# Substitutions in a nanobody designed against a bacterial ABC transporter

Target, a bacterial ABC transporter: MTNESHEYQVVLEFHGDDAENFDRVIALEMKLEVELLSGEVDGHDVGGGIVNIFIDTRDPKRCFEEAMQIINDMEPKPVEAGYRDFEDEDYIRLLPANDLTPFELK

Starting nanobody, numbered sequentially along the chain: QVQLVESGGGLVQAGGSLRLSCAASGSDISGEIMGWYRQAPGKQRELVAAISYSGRAAYADSVKGRFTLSRDNAKNTVYLQMNSLKPEDTAVYYCNVLEYWDYWGQGTQVTVSS

Predicted starting complex, target first:
Amino acid sequence: MTNESHEYQVVLEFHGDDAENFDRVIALEMKLEVELLSGEVDGHDVGGGIVNIFIDTRDPKRCFEEAMQIINDMEPKPVEAGYRDFEDEDYIRLLPANDLTPFELK
Amino acid sequence: QVQLVESGGGLVQAGGSLRLSCAASGSDISGEIMGWYRQAPGKQRELVAAISYSGRAAYADSVKGRFTLSRDNAKNTVYLQMNSLKPEDTAVYYCNVLEYWDYWGQGTQVTVSS
Repeated sequence: MTNESHEYQVVLEFHGDDAENFDRVIALEMKLEVELLSGEVDGHDVGGGIVNIFIDTRDPKRCFEEAMQIINDMEPKPVEAGYRDFEDEDYIRLLPANDLTPFELK
Repeated sequence: QVQLVESGGGLVQAGGSLRLSCAASGSDISGEIMGWYRQAPGKQRELVAAISYSGRAAYADSVKGRFTLSRDNAKNTVYLQMNSLKPEDTAVYYCNVLEYWDYWGQGTQVTVSS
């Protein structure tokens, strides 16, 4: 066992442009809160038809992979995802994997 | 097949408390993630609390700080302690395995009057 501080933030971005989709994203957030081992859900924000779920972690790539497995059989899917070191302002893209542009928090 | 029976609902004044029970039979739920849902007339059923097999719990914002979900695996039962009840909490409450929508029990009615 280690004393671990979370050094990174993972962001999962969803469309939340109707009430049904928003409610589904909140259920995804709660499932992540109870199942995720490689990180800790910090909460969500809402704006511009977007819901972001924020996850604090020591290992953002492992955390993202675990999160995606946890929600694999649920809808909706994240449309974008990224992570940053808390000491950095810029995000690195995780989803879509083939997109080389930086992730920007919306 | 698992059978889930909700109980403990009733009529209570605002500010009051109720404890809901979800007793399972026909299968052991100790390894399952369990959720409590509620449905008010004319609204969609919504997840209000979930608890993992290890006892980690999560809550919808509307009930955080007021509701506490717990489990007693020896009794194959989960409980929802509801404090500081508001009229907005009026609904039929259901328990289920998280994201398992093929079966729903009768639920238990909670009515909060002002």

All structures, and all gains, losses and neutral effects, were computed rather than measured.

## Ala58→Thr

The Ala58→Thr mutant underperformed the starting nanobody in predicted binding. It placed a larger, branched side chain in CDR2, the second binding loop, but neither design could be docked reliably, so contacts offered no explanation. The starting nanobody remained the template, meaning the best design so far.

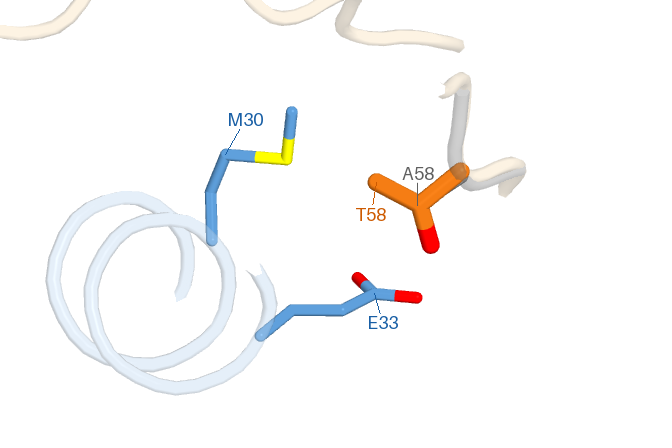
Ala58→Thr near target Met30 and Glu33, with the old binder laid onto the new pose, the old side chain gray, the new one orange and target residues blue. In every panel, a dashed line is a polar contact in that particular model; a bond that most other predictions lack is treated as absent in the text.

## Ser52→Arg

The Ser52→Arg substitution reduced predicted affinity. A small hydroxyl side chain in CDR2 became long and positively charged, but without a dependable model of either complex the cause was unclear. Serine stayed.

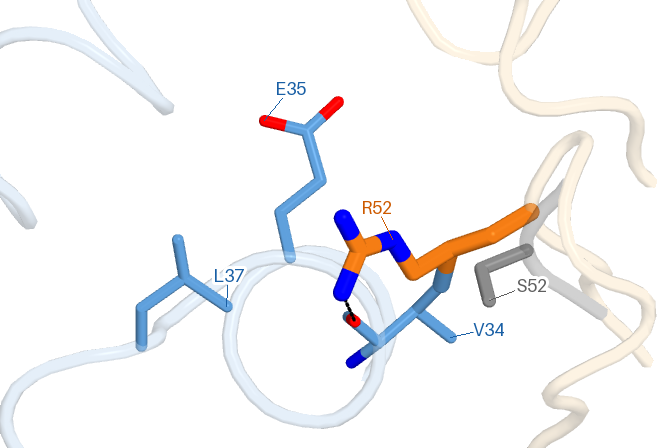
Ser52→Arg with target Val34, Glu35 and Leu37.

## Arg56→His

With Arg56→His, the modelled grip on the target loosened. Histidine offered less reach and little charge at this CDR2 site, though the binder's placement was again too uncertain to interpret. The template was unchanged.

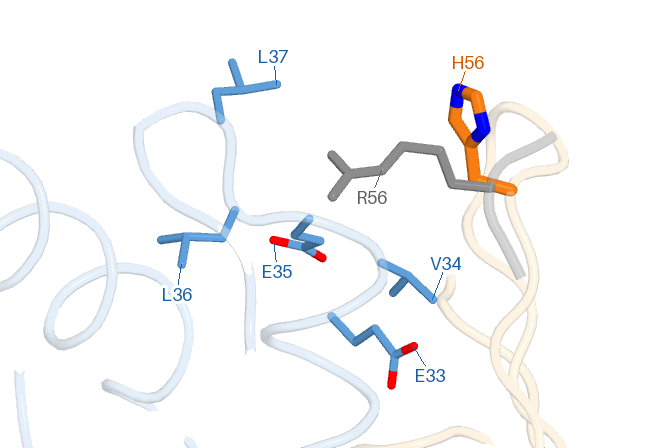
Arg56→His with target residues Glu33 through Leu37.

## Ser52→Asn/Leu98→Ile/Tyr100→Asn

The prediction classified Ser52→Asn/Leu98→Ile/Tyr100→Asn as affinity-enhancing, and this mutant became the template. The binder now took up a well-defined position on a largely helical stretch of the target.

In CDR2, Asn52 packed against target Val34 and hydrogen-bonded to its backbone and to target Glu35, a role suited to a short amide. In CDR3, Ile98 made a nonpolar contact with target Ala27, while binder Asn100 found no lasting partner. Because the substitutions arrived together, none could be credited alone.

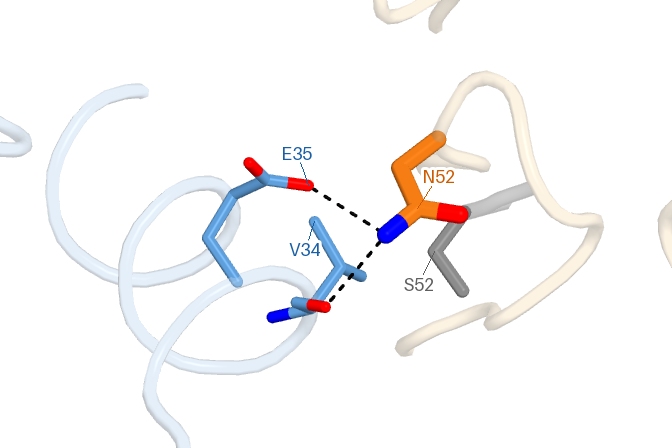
Ser52→Asn with target Val34 and Glu35.

## Ile98→Thr

The Ile98→Thr mutant fell far short of the template in predicted binding. Isoleucine had rested against target Ala27, whereas with threonine the complex was no longer well defined. A smaller, more polar side chain probably covered the alanine's methyl group poorly. Isoleucine was retained.

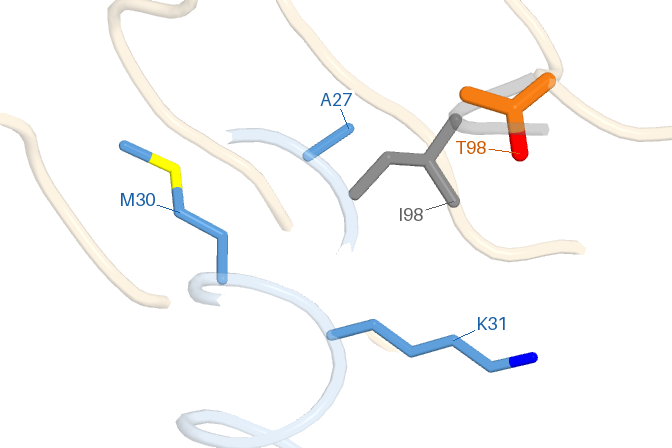
Ile98→Thr laid onto the template's pose, with target Ala27, Met30 and Lys31.

## Ile33→Lys

The Ile33→Lys substitution sharply reduced predicted affinity and was dropped. This CDR1 isoleucine had packed against target Lys31, Val34 and Glu35, and the mutant could not be placed reliably. Although two of those neighbours were charged, their carbon chains could offer a nonpolar surface. The new lysine may have fitted that surface badly and been repelled by target Lys31.

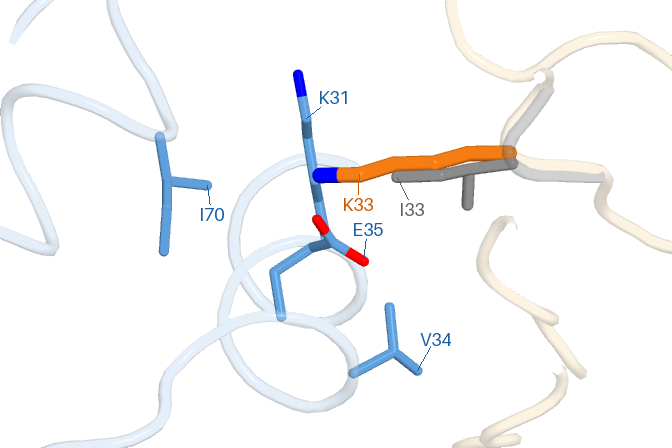
Ile33→Lys laid onto the template's pose, with target Lys31, Val34, Glu35 and Ile70.

## Tyr53→Phe

The modelled grip of Tyr53→Phe neither tightened nor loosened appreciably. The CDR2 tyrosine had packed against target Glu35 and hydrogen-bonded to it, while phenylalanine, lacking the hydroxyl, only grazed it. That bond apparently contributed little, perhaps because water could serve the glutamate equally well. The template kept tyrosine.

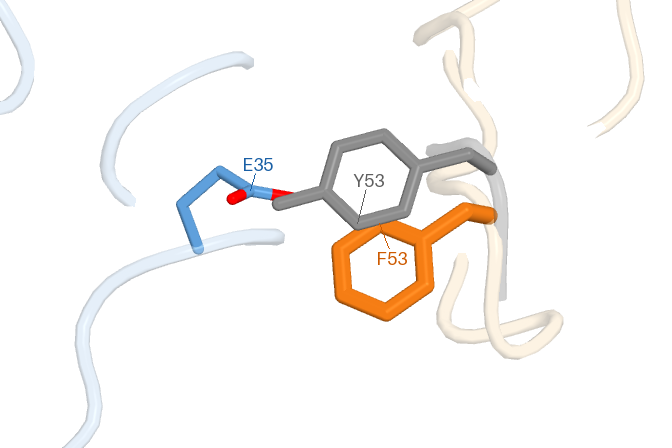
Tyr53→Phe with target Glu35.

## Ala58→Asn

Ala58→Asn was classified as strongly affinity-reducing in the prediction. In the template, this CDR2 alanine lay against target Glu33, but the mutant yielded no trustworthy arrangement. A space suited to a methyl group probably could not accommodate a larger, polar amide, a reading consistent with the earlier loss with threonine. Alanine stayed.

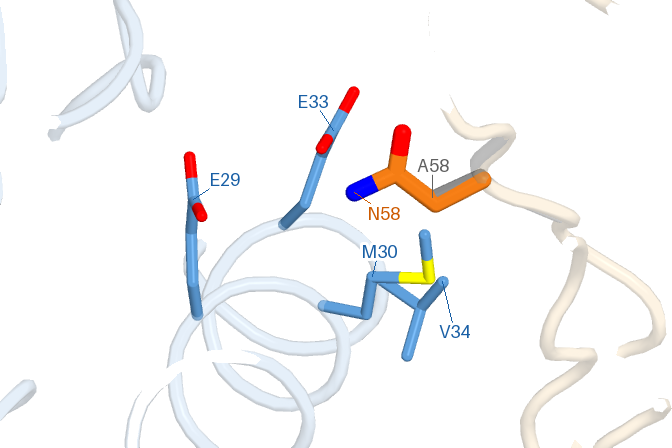
Ala58→Asn laid onto the template's pose, with target Glu29, Met30, Glu33 and Val34.

## Trp101→Phe

The Trp101→Phe mutant outperformed the template in predicted binding and replaced it. The CDR3 tryptophan had packed only against target Arg24, whereas phenylalanine met Asp23, Arg24 and Ala27.

Elsewhere, binder framework residue Leu47 gained a contact with target Ile26, and binder Arg56 gained a hydrogen bond to the backbone of target Val34. The smaller ring may have let the whole binding face settle more closely against the helix.

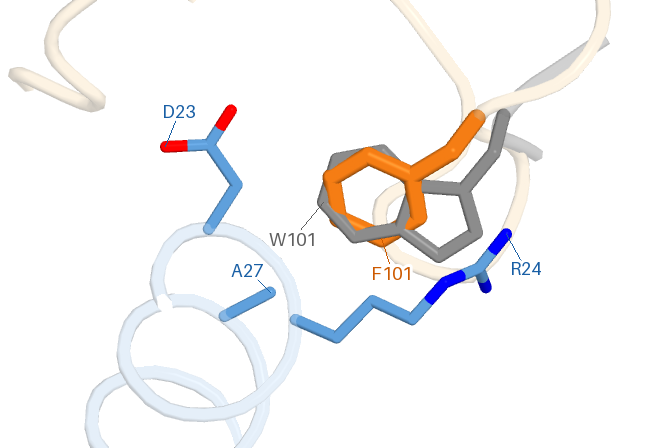
Trp101→Phe with target Asp23, Arg24 and Ala27.

## Asn52→Tyr

The Asn52→Tyr substitution greatly reduced computed affinity and was not kept. Asparagine had hydrogen-bonded to target Glu35 and the Val34 backbone, while tyrosine left the docking uncertain. Its bulky ring was probably unable to sit so near the target's main chain or reproduce the amide's bonds.

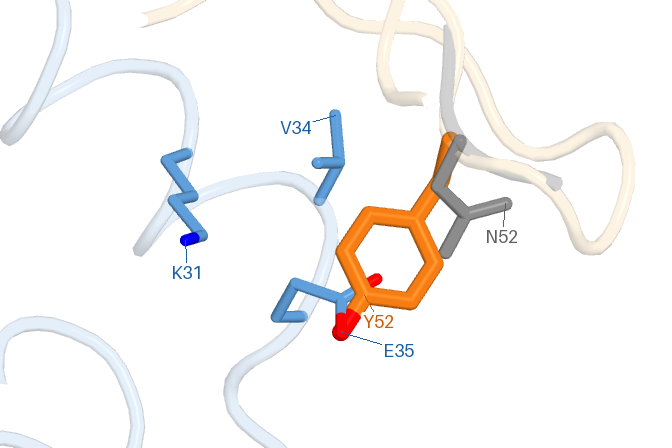
Asn52→Tyr laid onto the template's pose, with target Lys31, Val34 and Glu35.

## Asn52→Asp

With Asn52→Asp, the predicted grip loosened drastically, and no reliable complex emerged. Aspartate is about the size of asparagine, so bulk was an unlikely cause. More plausibly, the substitution removed a hydrogen-bond donor and set a negative charge beside target Glu35. Asparagine remained.

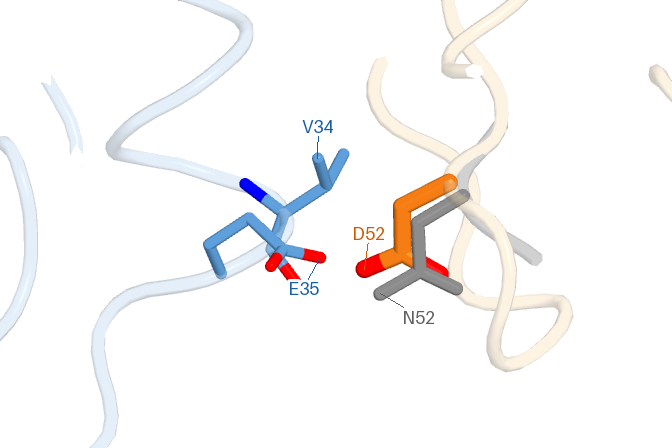
Asn52→Asp laid onto the template's pose, with target Val34 and Glu35.

## Ile33→Val

The computed classification of Ile33→Val was affinity-enhancing, and valine entered the template. Though one carbon smaller, it preserved the CDR1 contacts with target Lys31, Val34 and Glu35. Binder Ile98 also began to pack against target Lys31, suggesting that trimming one hydrophobic side chain had allowed another to fit better.

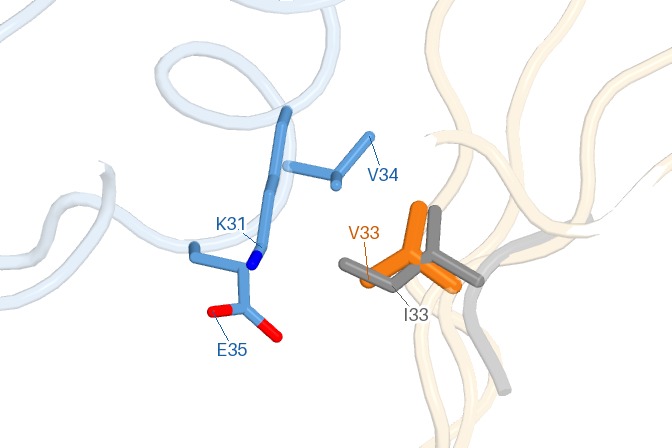
Ile33→Val with target Lys31, Val34 and Glu35.

## Ala50→Arg

Predicted binding of the Ala50→Arg mutant lagged far behind that of the template, which was retained. The CDR2 alanine had sat against target Met30, and arginine left the binder without a credible placement. A long, charged side chain probably crowded this close nonpolar contact.

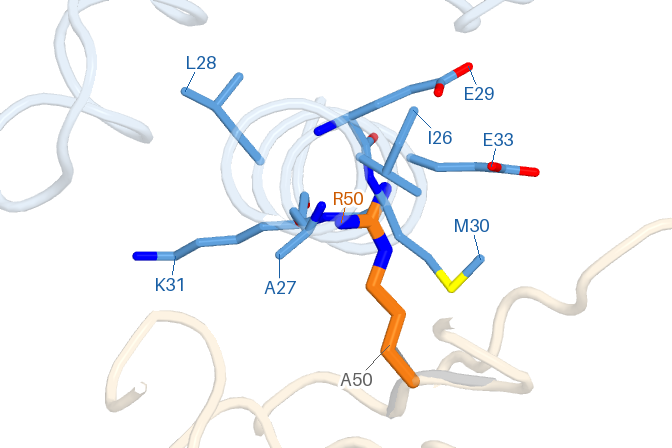
Ala50→Arg laid onto the template's pose, with target Ile26 through Lys31 and Glu33.

## Glu32→Asp

The Glu32→Asp substitution was essentially neutral with respect to predicted affinity. Neither side chain at this CDR1 position engaged the target consistently, so shortening it while preserving its charge presumably disturbed little. Glutamate stayed.

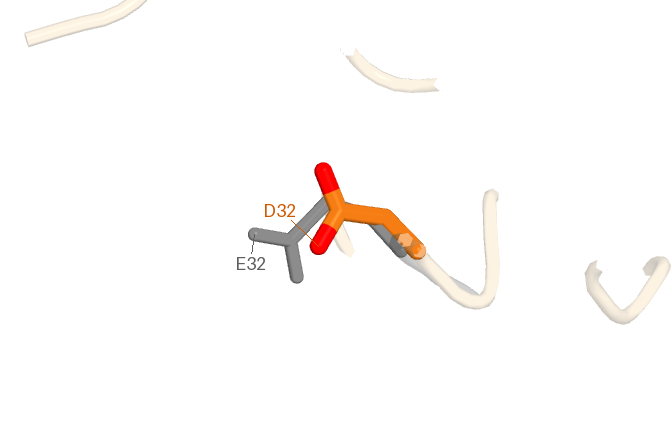
Glu32→Asp, with no target residue close enough to be drawn.

## Arg56→Leu

The computed grip of the Arg56→Leu mutant loosened. Arginine had packed against target Val34 and hydrogen-bonded to the backbone of Glu33, Val34 and Leu36. Leucine kept the packing but lost the bonds.

Carbonyl groups left exposed at the end of a helix are good partners for a long, positive hydrogen-bond donor. That may explain why arginine fared better than both leucine and, earlier, histidine. It remained in the template.

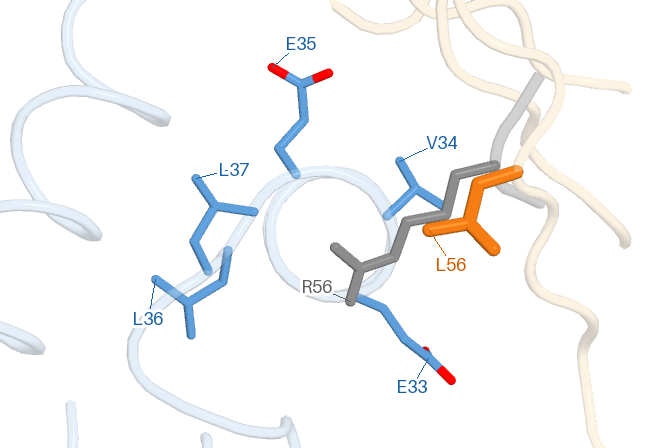
Arg56→Leu with target residues Glu33 through Leu37.

## Ala57→Ile

The prediction classed Ala57→Ile as affinity-reducing, so alanine was kept. Both residues at this CDR2 position merely brushed target Val34, and the contacts did not explain the loss.

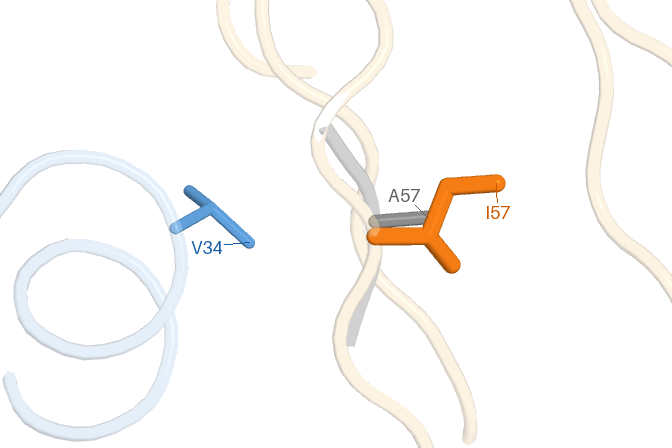
Ala57→Ile with target Val34.

## Tyr53→Ser

The Tyr53→Ser mutant surpassed the template in predicted binding and was carried forward. By this stage the tyrosine only skimmed target Glu35, and serine made no persistent contact, so no new interaction accounted for the gain. Given the earlier neutral result with phenylalanine, removing a little-used aromatic ring may have helped.

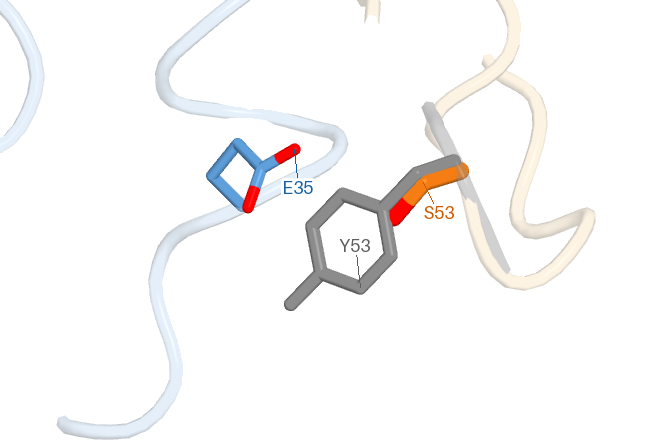
Tyr53→Ser with target Glu35.

## Ser54→Val

The Ser54→Val substitution left predicted affinity about the same and was not adopted. Neither residue at this CDR2 site stayed in contact with the target, so the added nonpolar surface apparently had nothing to cover.

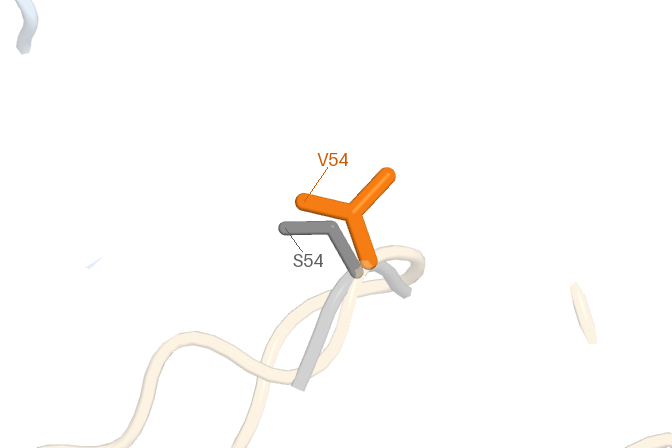
Ser54→Val, with no target residue close enough to be drawn.

## The final design

The best design was the template established by Tyr53→Ser. It carried Ile33→Val/Ser52→Asn/Tyr53→Ser/Leu98→Ile/Tyr100→Asn/Trp101→Phe, had a confidently modelled interface, and far outperformed the starting nanobody in predicted binding.

Final sequence: QVQLVESGGGLVQAGGSLRLSCAASGSDISGEVMGWYRQAPGKQRELVAAINSSGRAAYADSVKGRFTLSRDNAKNTVYLQMNSLKPEDTAVYYCNVIENFDYWGQGTQVTVSS

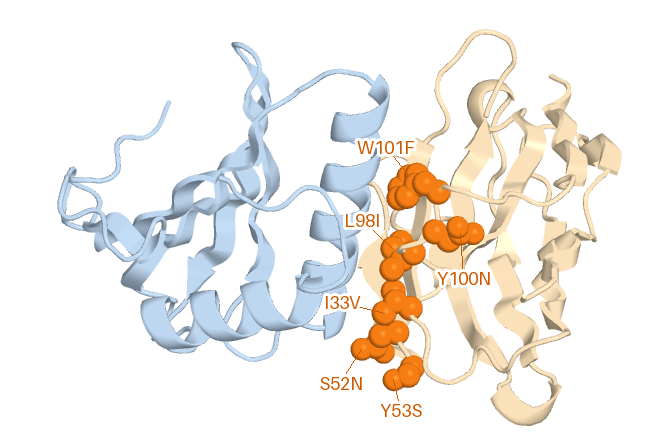
The whole final complex, with the target pale blue, the binder pale orange and side chains that differ from the start as orange spheres.

## What this target wanted from a binder

The predictions favored compact nonpolar side chains along the target's helix. Binder Phe101 covered target Asp23, Arg24 and Ala27, binder Ile98 met Ala27 and Lys31, and binder Val33 met Lys31, Val34 and Glu35. Target Met30 lay against binder Leu47, Ala50 and Ala58. Binder Glu99 formed a salt bridge with target Lys31 and touched Met74, while binder Gln44 touched target Ala19, although binder positions 44, 47 and 99 were never varied.

Near the end of the helix, the predictions favored hydrogen-bond donors: a small, neutral amide at binder position 52 and arginine at 56. Arginine's backbone bonds were the less certain feature, since the final model showed only its packing against target Val34. Serine was preferred to tyrosine at binder position 53, while positions 32 and 54 tolerated the substitutions tried.

The changes to avoid in the binder, according to the predictions, were added bulk at positions 50, 57 and 58, a large or charged residue at 52, lysine at 33, threonine at 98, and histidine or leucine at 56.